# Fitting an antibody to a bacterial protein

The starting design is an antibody Fv resting on helices and loops of its target, a bacterial protein annotated "Signal peptide prediction".

Starting design: VH: QVQLQESGPGLVKPSETLSLTCTVSGFSVKSINWHWVRQAPGKGLEWLGVIYRDGNIYYNTPFTSRLTISVDTSKNQFSLKLSSVTAADTAVYYCARQRHYALAHWGQGTLVTVSS VL: EIVLTQSPDFQSVTPKEKVTITCRASQSIFAFAHWYQQKPDQSPKLLIKHDRDLESGIPSRFSGSGSGTDFTLTINSLEAEDAATYYCQQGLEWPLTFGQGTKLEIK

Target: MPQFLARTIKLIWASPYTLLGAVVGLLGLATGGGVQRRRGAIEFHGGAVRWLLERVPGIGGAMAMTLGHTILGQTPAALDIAREHEHVHVRQFERWGPLMGPAYVGCSLWLWLCRSGRPYRDNPFEVEAYNHDDCRGPAGHDRA

Structure prediction before any mutation:
């Protein structure tokens, strides 16, 4: 399969969330923020994006957030710092498409209801992203 | 788990280039984000710069013309070069690994004295 | 560049008492403050990340609070081994910056 065709399929599959992220990002631009393109994702920062991210409940504010092929960050530095972590989420959106939201929320709810872990930090989607940032495998085993 | 060891000459003459190496064990240097931080004797911490695993480098503003951060994947080493040094560059130099957005692992530090 | 100003610069404290160290940022850094401990002749050690997330292996007597421009590190029952210099650090904007440090001694 040509790489351009495969990329187009991934863009369409994740497009509901990419559109949501773009709407939020454009509101950020209209309110003094910025936009940039990095590694195949569109990254937005500042303005309404920053306002929204500082009010994310349950985790004390978010440095960055991924929606499909968009990444929303508080500042250009926050985007740089979080980029490897957030690109794991981009690939998760490419795999799960529209189901990413329900799957993520379902895992967090399961952890909360079963008291088996922290709804954010122990969520499998977040564990994968943190393990990548730590140079660990998907199960959390150190490469040492 | 992760071990960081700074090495280099402890004495450098003014106007010469300070060159330090951070040797990493337990991890590949190309798979993690590395910072350099220094501390003048009796003073606080000063961030120098970072190299990210994707190759992006960011330097603190006063050092952009003098500082070079690089990586040698074959030796699993992370390097710093600071040109045109003066006595003001006398400090303990640390390499540090970023984890979960903070500097979680630090080397032991190496004192570099700039003196004639 | 974001300037972090710590208070006090120096404090002598009786063991078992509560200690509070403050860090004020020149502009909002939301919750992106980190705290480090540095004992004499040692490397800095991460205590708290993201304002109040305690790093693994750090005693629960350490806690963090605050948001925006004002942040606080609290040691609820001071131990002798807590004598050190404490630094806050902002992780939001280039260049990354540290506070000037707070030196803590035991009476």
């Amino acid at each position: 399969m040509p790489q351009f065709l495969a990329r187009t399929i991934k863009l369409i599959w994740a497009s509901p969330y990419t559109l949501l992220g773009a709407v939020v990002g454009l509101l950020g631009l209209a309110t003094g923020g910025g936009v940039q393109r990095r590694r195949g994702a569109i990254e937005f920062h500042g303005g309404a994006v920053r306002w929204l991210l500082e009010r994310v409940p349950g985790i004390g504010g978010a440095m960055a957030m991924t929606l499909g092929h968009t990444i929303l960050g508080q500042t250009p530095a926050a985007l740089d710092i979080a980029r490897e972590h957030e690109h794991v989420h981009v690939r998760q959106f490419e795999r799960w498409g529209p189901l990413m939201g329900p799957a993520y929320v379902g895992c967090s709810l399961w952890l909360w209801l079963c008291r088996s872990g922290r709804p954010y930090r122990d969520n499998p989607f977040e564990v994968e992203a943190y393990n990548h940032d730590d140079c660990r495998g998907p199960a959390g085993h150190d490469r040492a | 788990q992760v071990q960081l060891q700074e090495s280099g000459p402890g004495l450098v003459k003014p106007s010469e280039t300070l060159s330090l190496t951070c040797t990493v064990s337990g991890f590949s240097v190309k798979s993690i984000n590395w910072h350099w931080v220094r501390q003048a004797p009796g003073k606080g911490l000063e961030w120098l710069g970072v190299i990210y695993r994707d190759g992006n480098i960011y330097y603190n503003t006063p050092f952009t013309s003098r500082l070079t951060i690089s990586v040698d994947t074959s030796k699993n080493q992370f390097s710093l070069k600071l040109s045109s040094v003066t006595a003001a560059d006398t400090a303990v130099y640390y390499c540090a690994r970023q984890r979960h957005y903070a500097l979680a692992h630090w080397g032991q530090g190496t004192l570099v004295t700039v003196s004639s | 560049e974001i300037v972090l100003t710590q208070s006090p610069d120096f404090q002598s404290v009786t063991p078992k008492e509560k200690v509070t160290i403050t860090c004020r940022a020149s502009q909002s850094i939301f919750a992106f403050a980190h705290w480090y401990q540095q004992k004499p002749d040692q490397s800095p050690k991460l205590l708290i990340k993201h304002d109040r997330d305690l790093e693994s292996g750090i005693p629960s007597r350490f806690s963090g609070s605050g948001s925006g421009t004002d942040f606080t590190l609290t040691i609820n029952s001071l131990e002798a081994e807590d004598a050190a210099t404490y630094y806050c650090q902002q992780g939001l904007e280039w260049p990354l910056t540290f506070g000037q440090g707070t030196k803590l001694e035991i009476k």

Binder residues are labelled VH or VL and numbered sequentially along each chain; all others belong to the target. Structures and binding changes alike are computed from a model, not measured.

VH Tyr101 lies against Met63, Ile81 and Ala82, while VH Tyr58 and VL Trp94 hydrogen-bond to Asp80. VH Arg97, VH Arg99 and VH His100 gather around Asp134, and the first VL binding loop reaches Arg50 and Glu54.

## Mutant 1

Q: VH Arg97 hydrogen-bonds to the Asp134 backbone, and VL Glu93 touches Thr75. What does VH p.Arg97Ser + VL p.Glu93Asp do?

A: Predicted affinity decreases sharply, and no reliable pose emerges. Serine is probably too short for the backbone bond, though either mutation could be responsible.

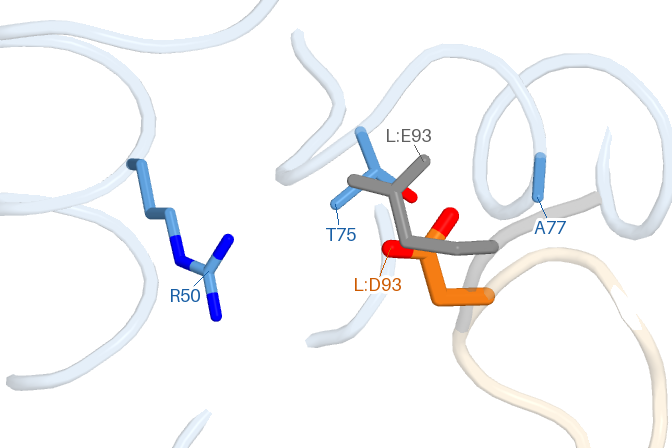
VL p.Glu93Asp near Thr75, with the old side chain gray, the new orange and target residues blue. These views use one predicted model apiece and draw its polar contacts as dashes; the discussion ignores those that don't recur across predictions.

## Mutant 2

Q: VH Tyr101 covers Met63, Ile81 and Ala82; VL Glu93 meets Thr75. How does VH p.Tyr101Asn + VL p.Glu93Arg fare?

A: The predicted effect is strongly negative, leaving the binder's placement uncertain. Small, polar asparagine likely suits this hydrophobic patch poorly, but the charge reversal may contribute.

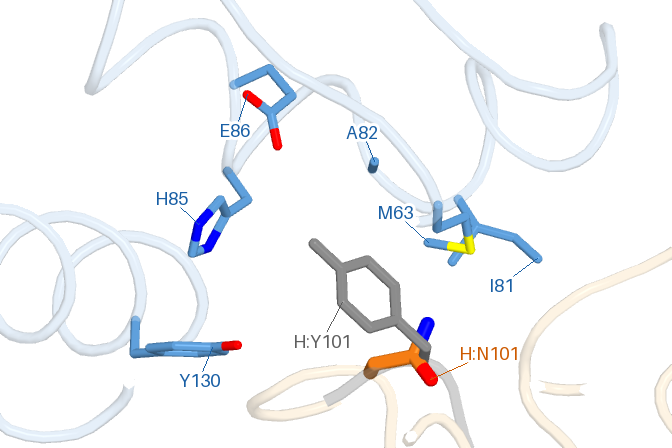
VH p.Tyr101Asn beside Met63, Ile81 and Ala82.

## Mutant 3

Q: VL His50 lacks a steady contact, whereas VL Glu93 touches Thr75. What follows from VL p.His50Tyr + VL p.Glu93Arg?

A: A large decrease in predicted affinity follows. Without a trustworthy pose, contacts cannot explain it; repulsion between VL Arg93 and the target's Arg50 is one possibility.

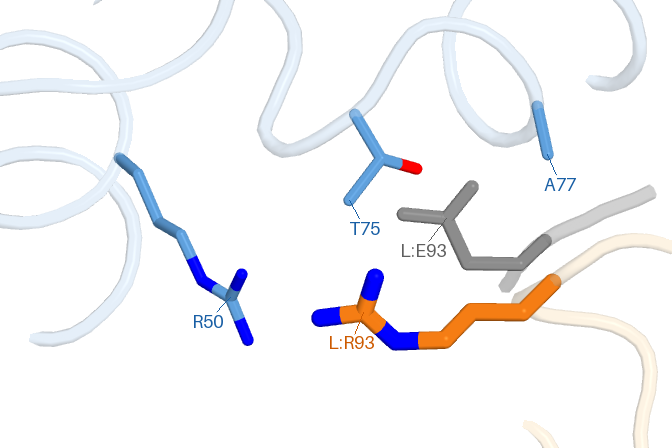
VL p.Glu93Arg with the target's Arg50, Thr75 and Ala77.

## Mutant 4

Q: VL Trp94 rests on Ala77 and Asp80, hydrogen-bonding to the latter; VL Leu96 has no steady partner. What about VL p.Trp94Ser + VL p.Leu96Pro?

A: Predicted affinity decreases greatly, with no dependable pose. Serine presumably cannot replace the broad indole ring, and proline may distort the loop.

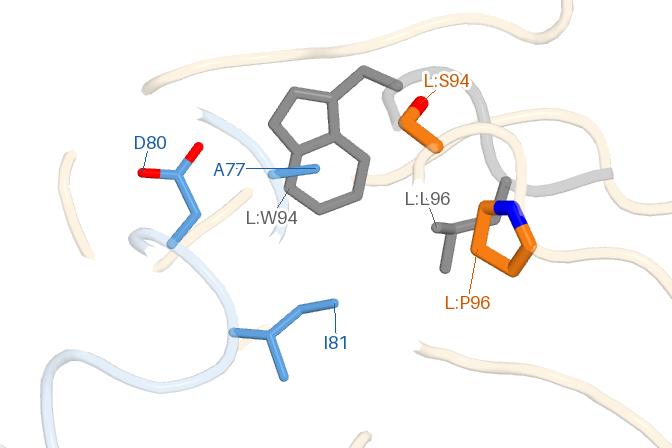
VL p.Trp94Ser + VL p.Leu96Pro by Ala77, Asp80 and Ile81.

## Mutant 5

Q: VH Arg53 touches Glu84 and bonds to the His132 backbone; VH Gln98 grazes Ile81. What does VH p.Arg53Glu + VH p.Gln98Asn change?

A: The predicted effect is negative. VH Glu53 forms a salt bridge with Arg136 but sits near Glu84, which probably repels it. VH Asn98 still only grazes Ile81. The pose shifts, and VH Arg97 loses its backbone bond.

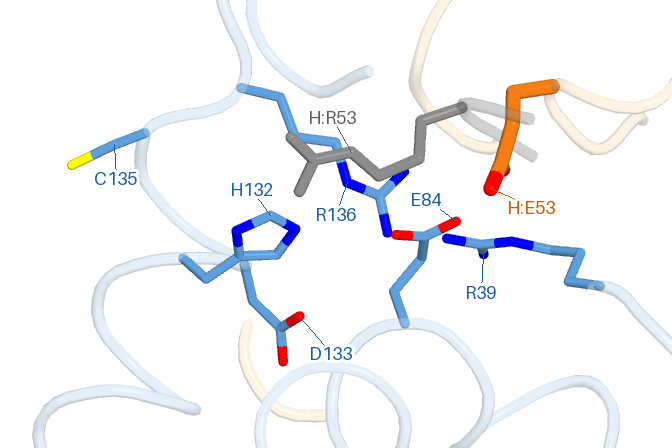
VH p.Arg53Glu among Glu84, His132 and Arg136.

## Mutant 6

Q: In the still unchanged starting design, VH Gln98 skims Ile81 and VL Phe30 contacts Arg50, Glu54 and Gln74. How does VH p.Gln98Met + VL p.Phe30Tyr compare?

A: Predicted affinity increases, making this the best design so far. VH Met98 settles against Ile81, VL Tyr30 hydrogen-bonds to Glu54, and VH Arg97 gains a bond to the Asp133 backbone. The hydrophobic match, the added hydroxyl or both may help.

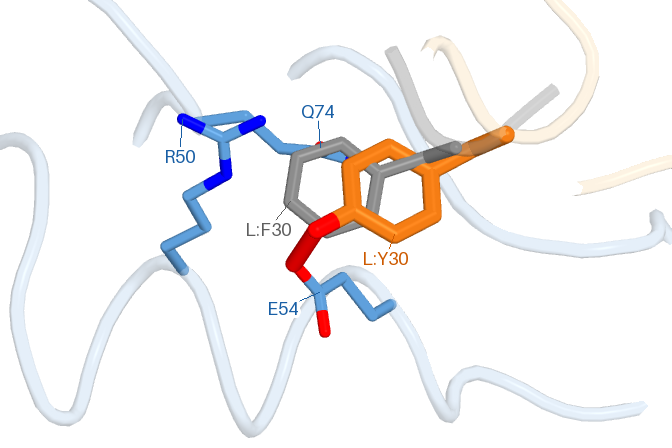
VL p.Phe30Tyr with Arg50, Glu54 and Gln74.

## Mutant 7

Q: VH Tyr52 leans on Asp80, and VH Arg53, near Arg39, now forms a salt bridge with Glu84. What happens with VH p.Tyr52Lys + VH p.Arg53Tyr?

A: Predicted affinity decreases steeply, and the pose is unresolved. Removing aromatic packing and a charge pair together is a plausible cause.

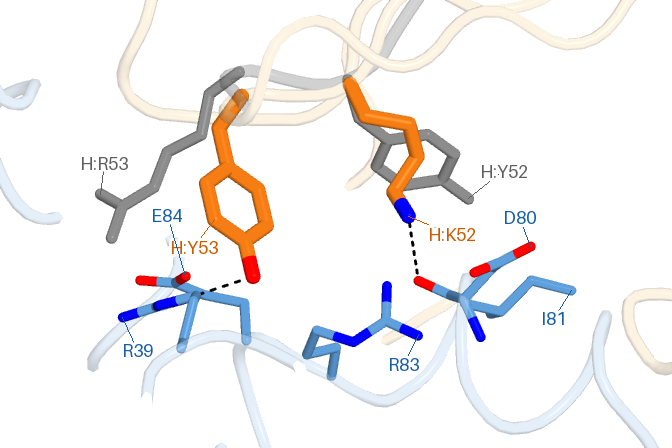
VH p.Tyr52Lys + VH p.Arg53Tyr near Asp80, Ile81 and Glu84.

## Mutant 8

Q: VH Arg97 bonds to the Asp133 backbone; VH Tyr101 covers its hydrophobic patch and hydrogen-bonds to His85. What comes of VH p.Arg97His + VH p.Tyr101Thr?

A: A strongly negative effect is predicted, without a convincing pose. Both replacements are shorter and may fail to reach the old partners.

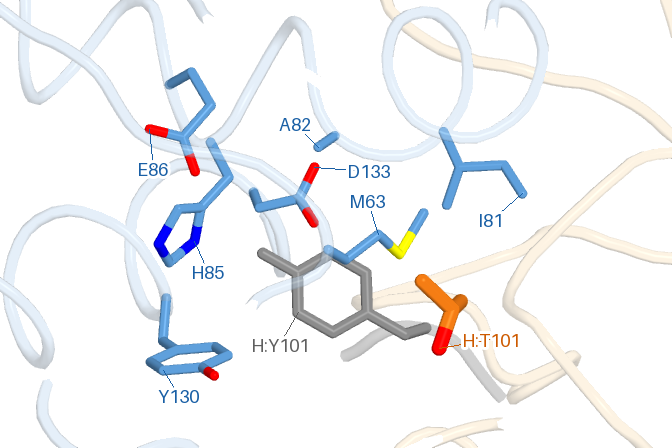
VH p.Tyr101Thr beside Met63, Ile81 and His85.

## Mutant 9

Q: VL Phe32 touches Ala62 and shares Met63 with VH Tyr101. How does VH p.Tyr101Asn + VL p.Phe32Val perform?

A: Predicted affinity decreases markedly, and the binder cannot be placed reliably. Every mutant shrinking VH Tyr101 has suffered, suggesting that a large ring matters, although none tests this alone.

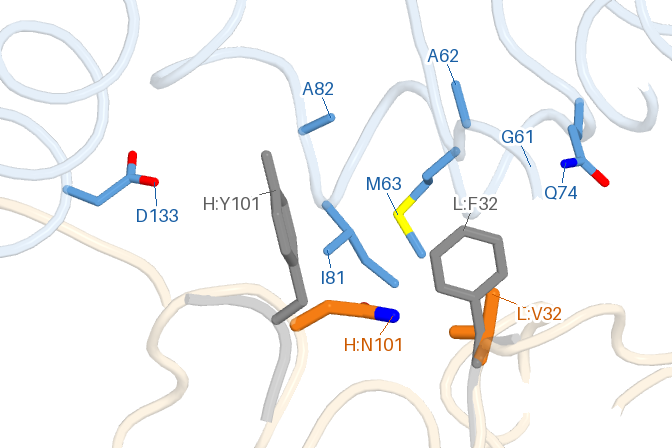
VH p.Tyr101Asn + VL p.Phe32Val, laid onto the earlier design's pose, near Ala62, Met63 and Ile81.

## Mutant 10

Q: VH Tyr52 contacts Asp80, while VL Gly91 hardly reaches Met63 and Ile81. What results from VH p.Tyr52Phe + VL p.Gly91Gln?

A: The predicted effect is positive, and both mutations carry forward. VH Phe52 contacts Ile81 as well as Asp80, and VL Gln91 lies against Met63 and Ile81. Fuller burial of this hydrophobic surface probably explains the pair's gain.

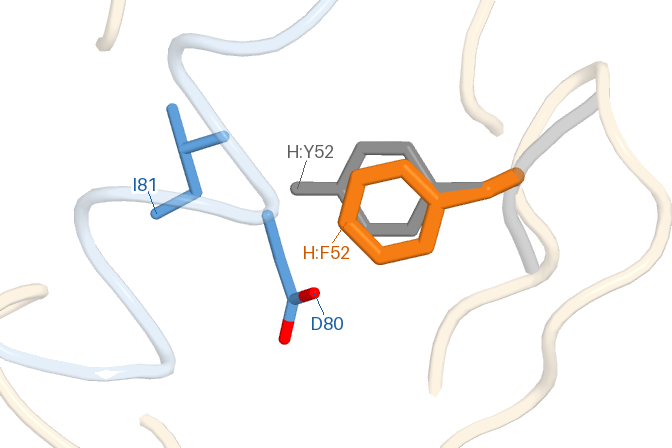
VH p.Tyr52Phe with Asp80 and Ile81.

## Mutant 11

Q: VL Phe32 now meets Met63 and Gln74; VL Glu93 brushes Thr75 and Ala77. What does VL p.Phe32Trp + VL p.Glu93Tyr do?

A: Predicted affinity is about unchanged, so neither is kept. VL Trp32 retains only Met63, while VL Tyr93 contacts Thr75 and hydrogen-bonds to Arg50. Gains and losses may cancel.

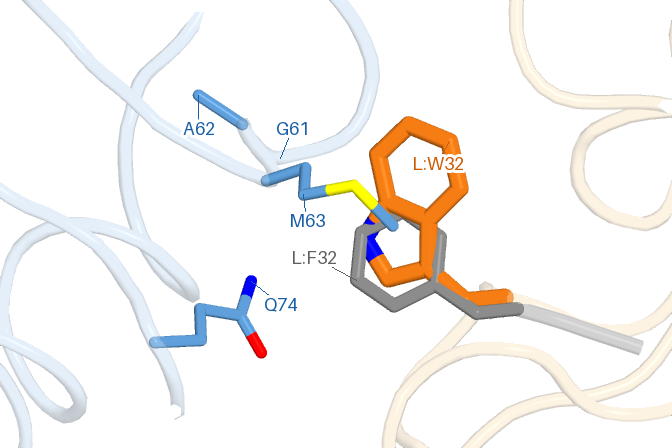
VL p.Phe32Trp near Ala62, Met63 and Gln74.

## Mutant 12

Q: VH Phe27 touches Cys135; VL Leu92 rests on Thr75 and bonds to it through its own backbone. How about VH p.Phe27Val + VL p.Leu92Gly?

A: The predicted effect is roughly neutral, and the best design so far stands. Valine still reaches Cys135 and glycine preserves the backbone bond, so bulk seems dispensable at both positions.

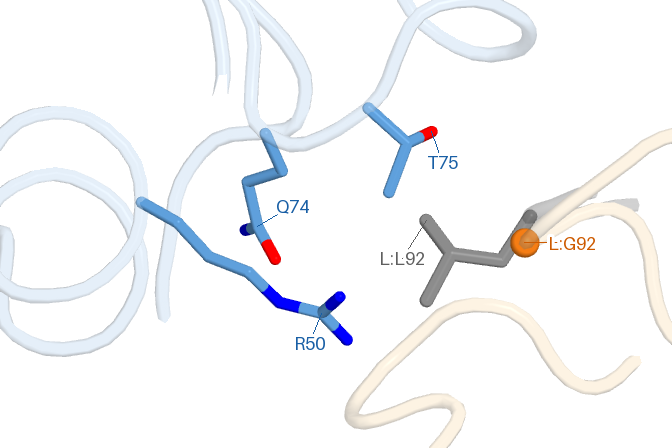
VL p.Leu92Gly beside Gln74 and Thr75.

## Mutant 13

Q: VL Tyr30 contacts Glu54 and Gly61, bonding to the Glu54 backbone; VL Leu92 holds Thr75. What follows from VL p.Tyr30Gly + VL p.Leu92Phe?

A: Predicted affinity holds about level, and the pair is set aside. VL Gly30 merely brushes Arg50, but VL Phe92 covers Arg50 and Thr75 and keeps the backbone bond. That ring and new VL contacts with Gly60, Met63 and Ala78 may compensate.

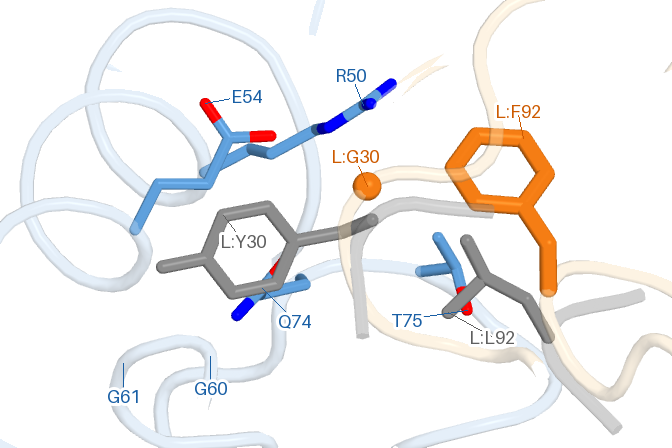
VL p.Tyr30Gly + VL p.Leu92Phe among Arg50, Glu54 and Thr75.

## Mutant 14

Q: VH Tyr101 contacts Met63, Ile81 and Ala82 and bonds to His85; VL Ala31 has no lasting contact. How does VH p.Tyr101Trp + VL p.Ala31Ile fare?

A: Predicted affinity increases, and both mutations stay. VH Trp101 keeps those neighbours and adds Tyr130, which replaces His85 as its hydrogen-bond partner. VL Ile31 reaches Gly61. Either larger side chain may help by burying more surface.

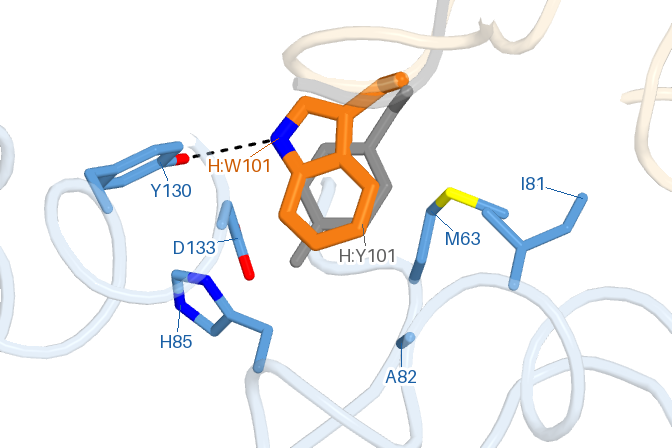
VH p.Tyr101Trp with Met63, Ile81, His85 and Tyr130.

## What this target wants

Mutant 14 is the best overall, with predicted affinity far above the start and a confidently modelled interface. It carries VH p.Tyr52Phe + VH p.Gln98Met + VH p.Tyr101Trp + VL p.Phe30Tyr + VL p.Ala31Ile + VL p.Gly91Gln.

Final design: VH: QVQLQESGPGLVKPSETLSLTCTVSGFSVKSINWHWVRQAPGKGLEWLGVIFRDGNIYYNTPFTSRLTISVDTSKNQFSLKLSSVTAADTAVYYCARMRHWALAHWGQGTLVTVSS VL: EIVLTQSPDFQSVTPKEKVTITCRASQSIYIFAHWYQQKPDQSPKLLIKHDRDLESGIPSRFSGSGSGTDFTLTINSLEAEDAATYYCQQQLEWPLTFGQGTKLEIK

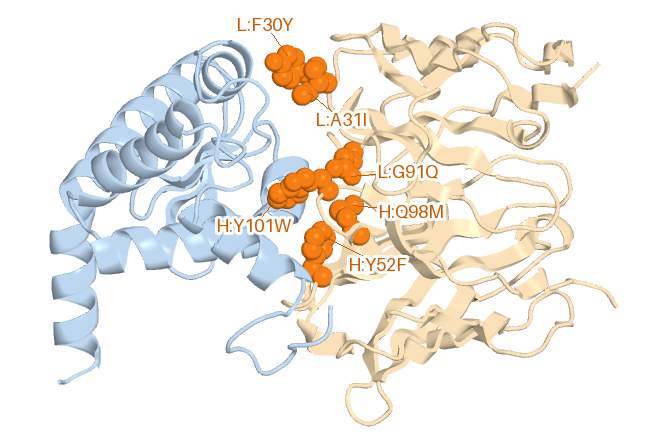
The final complex, target pale blue and binder pale orange, with side chains that differ from the start as orange spheres.

The predictions favor a large aromatic at VH 101 over Met63, Ile81 and Ala82, with VH Phe52, VH Met98 and VL Gln91 closing around Ile81. They also favor hydrogen-bond donors or positive charges facing the acidic residues: VH Tyr58 and VL Trp94 at Asp80, VH Arg53 at Glu84, and VH Arg97, VH Arg99 and VH His100 around Asp133 and Asp134. VH 27, VL 30 and VL 92 appear more forgiving.

Because mutations come in pairs, single-position lessons remain inferences. With that caution, the predictions argue against shrinking VH 97, VH 101 or VL 94, placing an acid at VH 53, or introducing lysine at VH 52, arginine at VL 93 or proline at VL 96.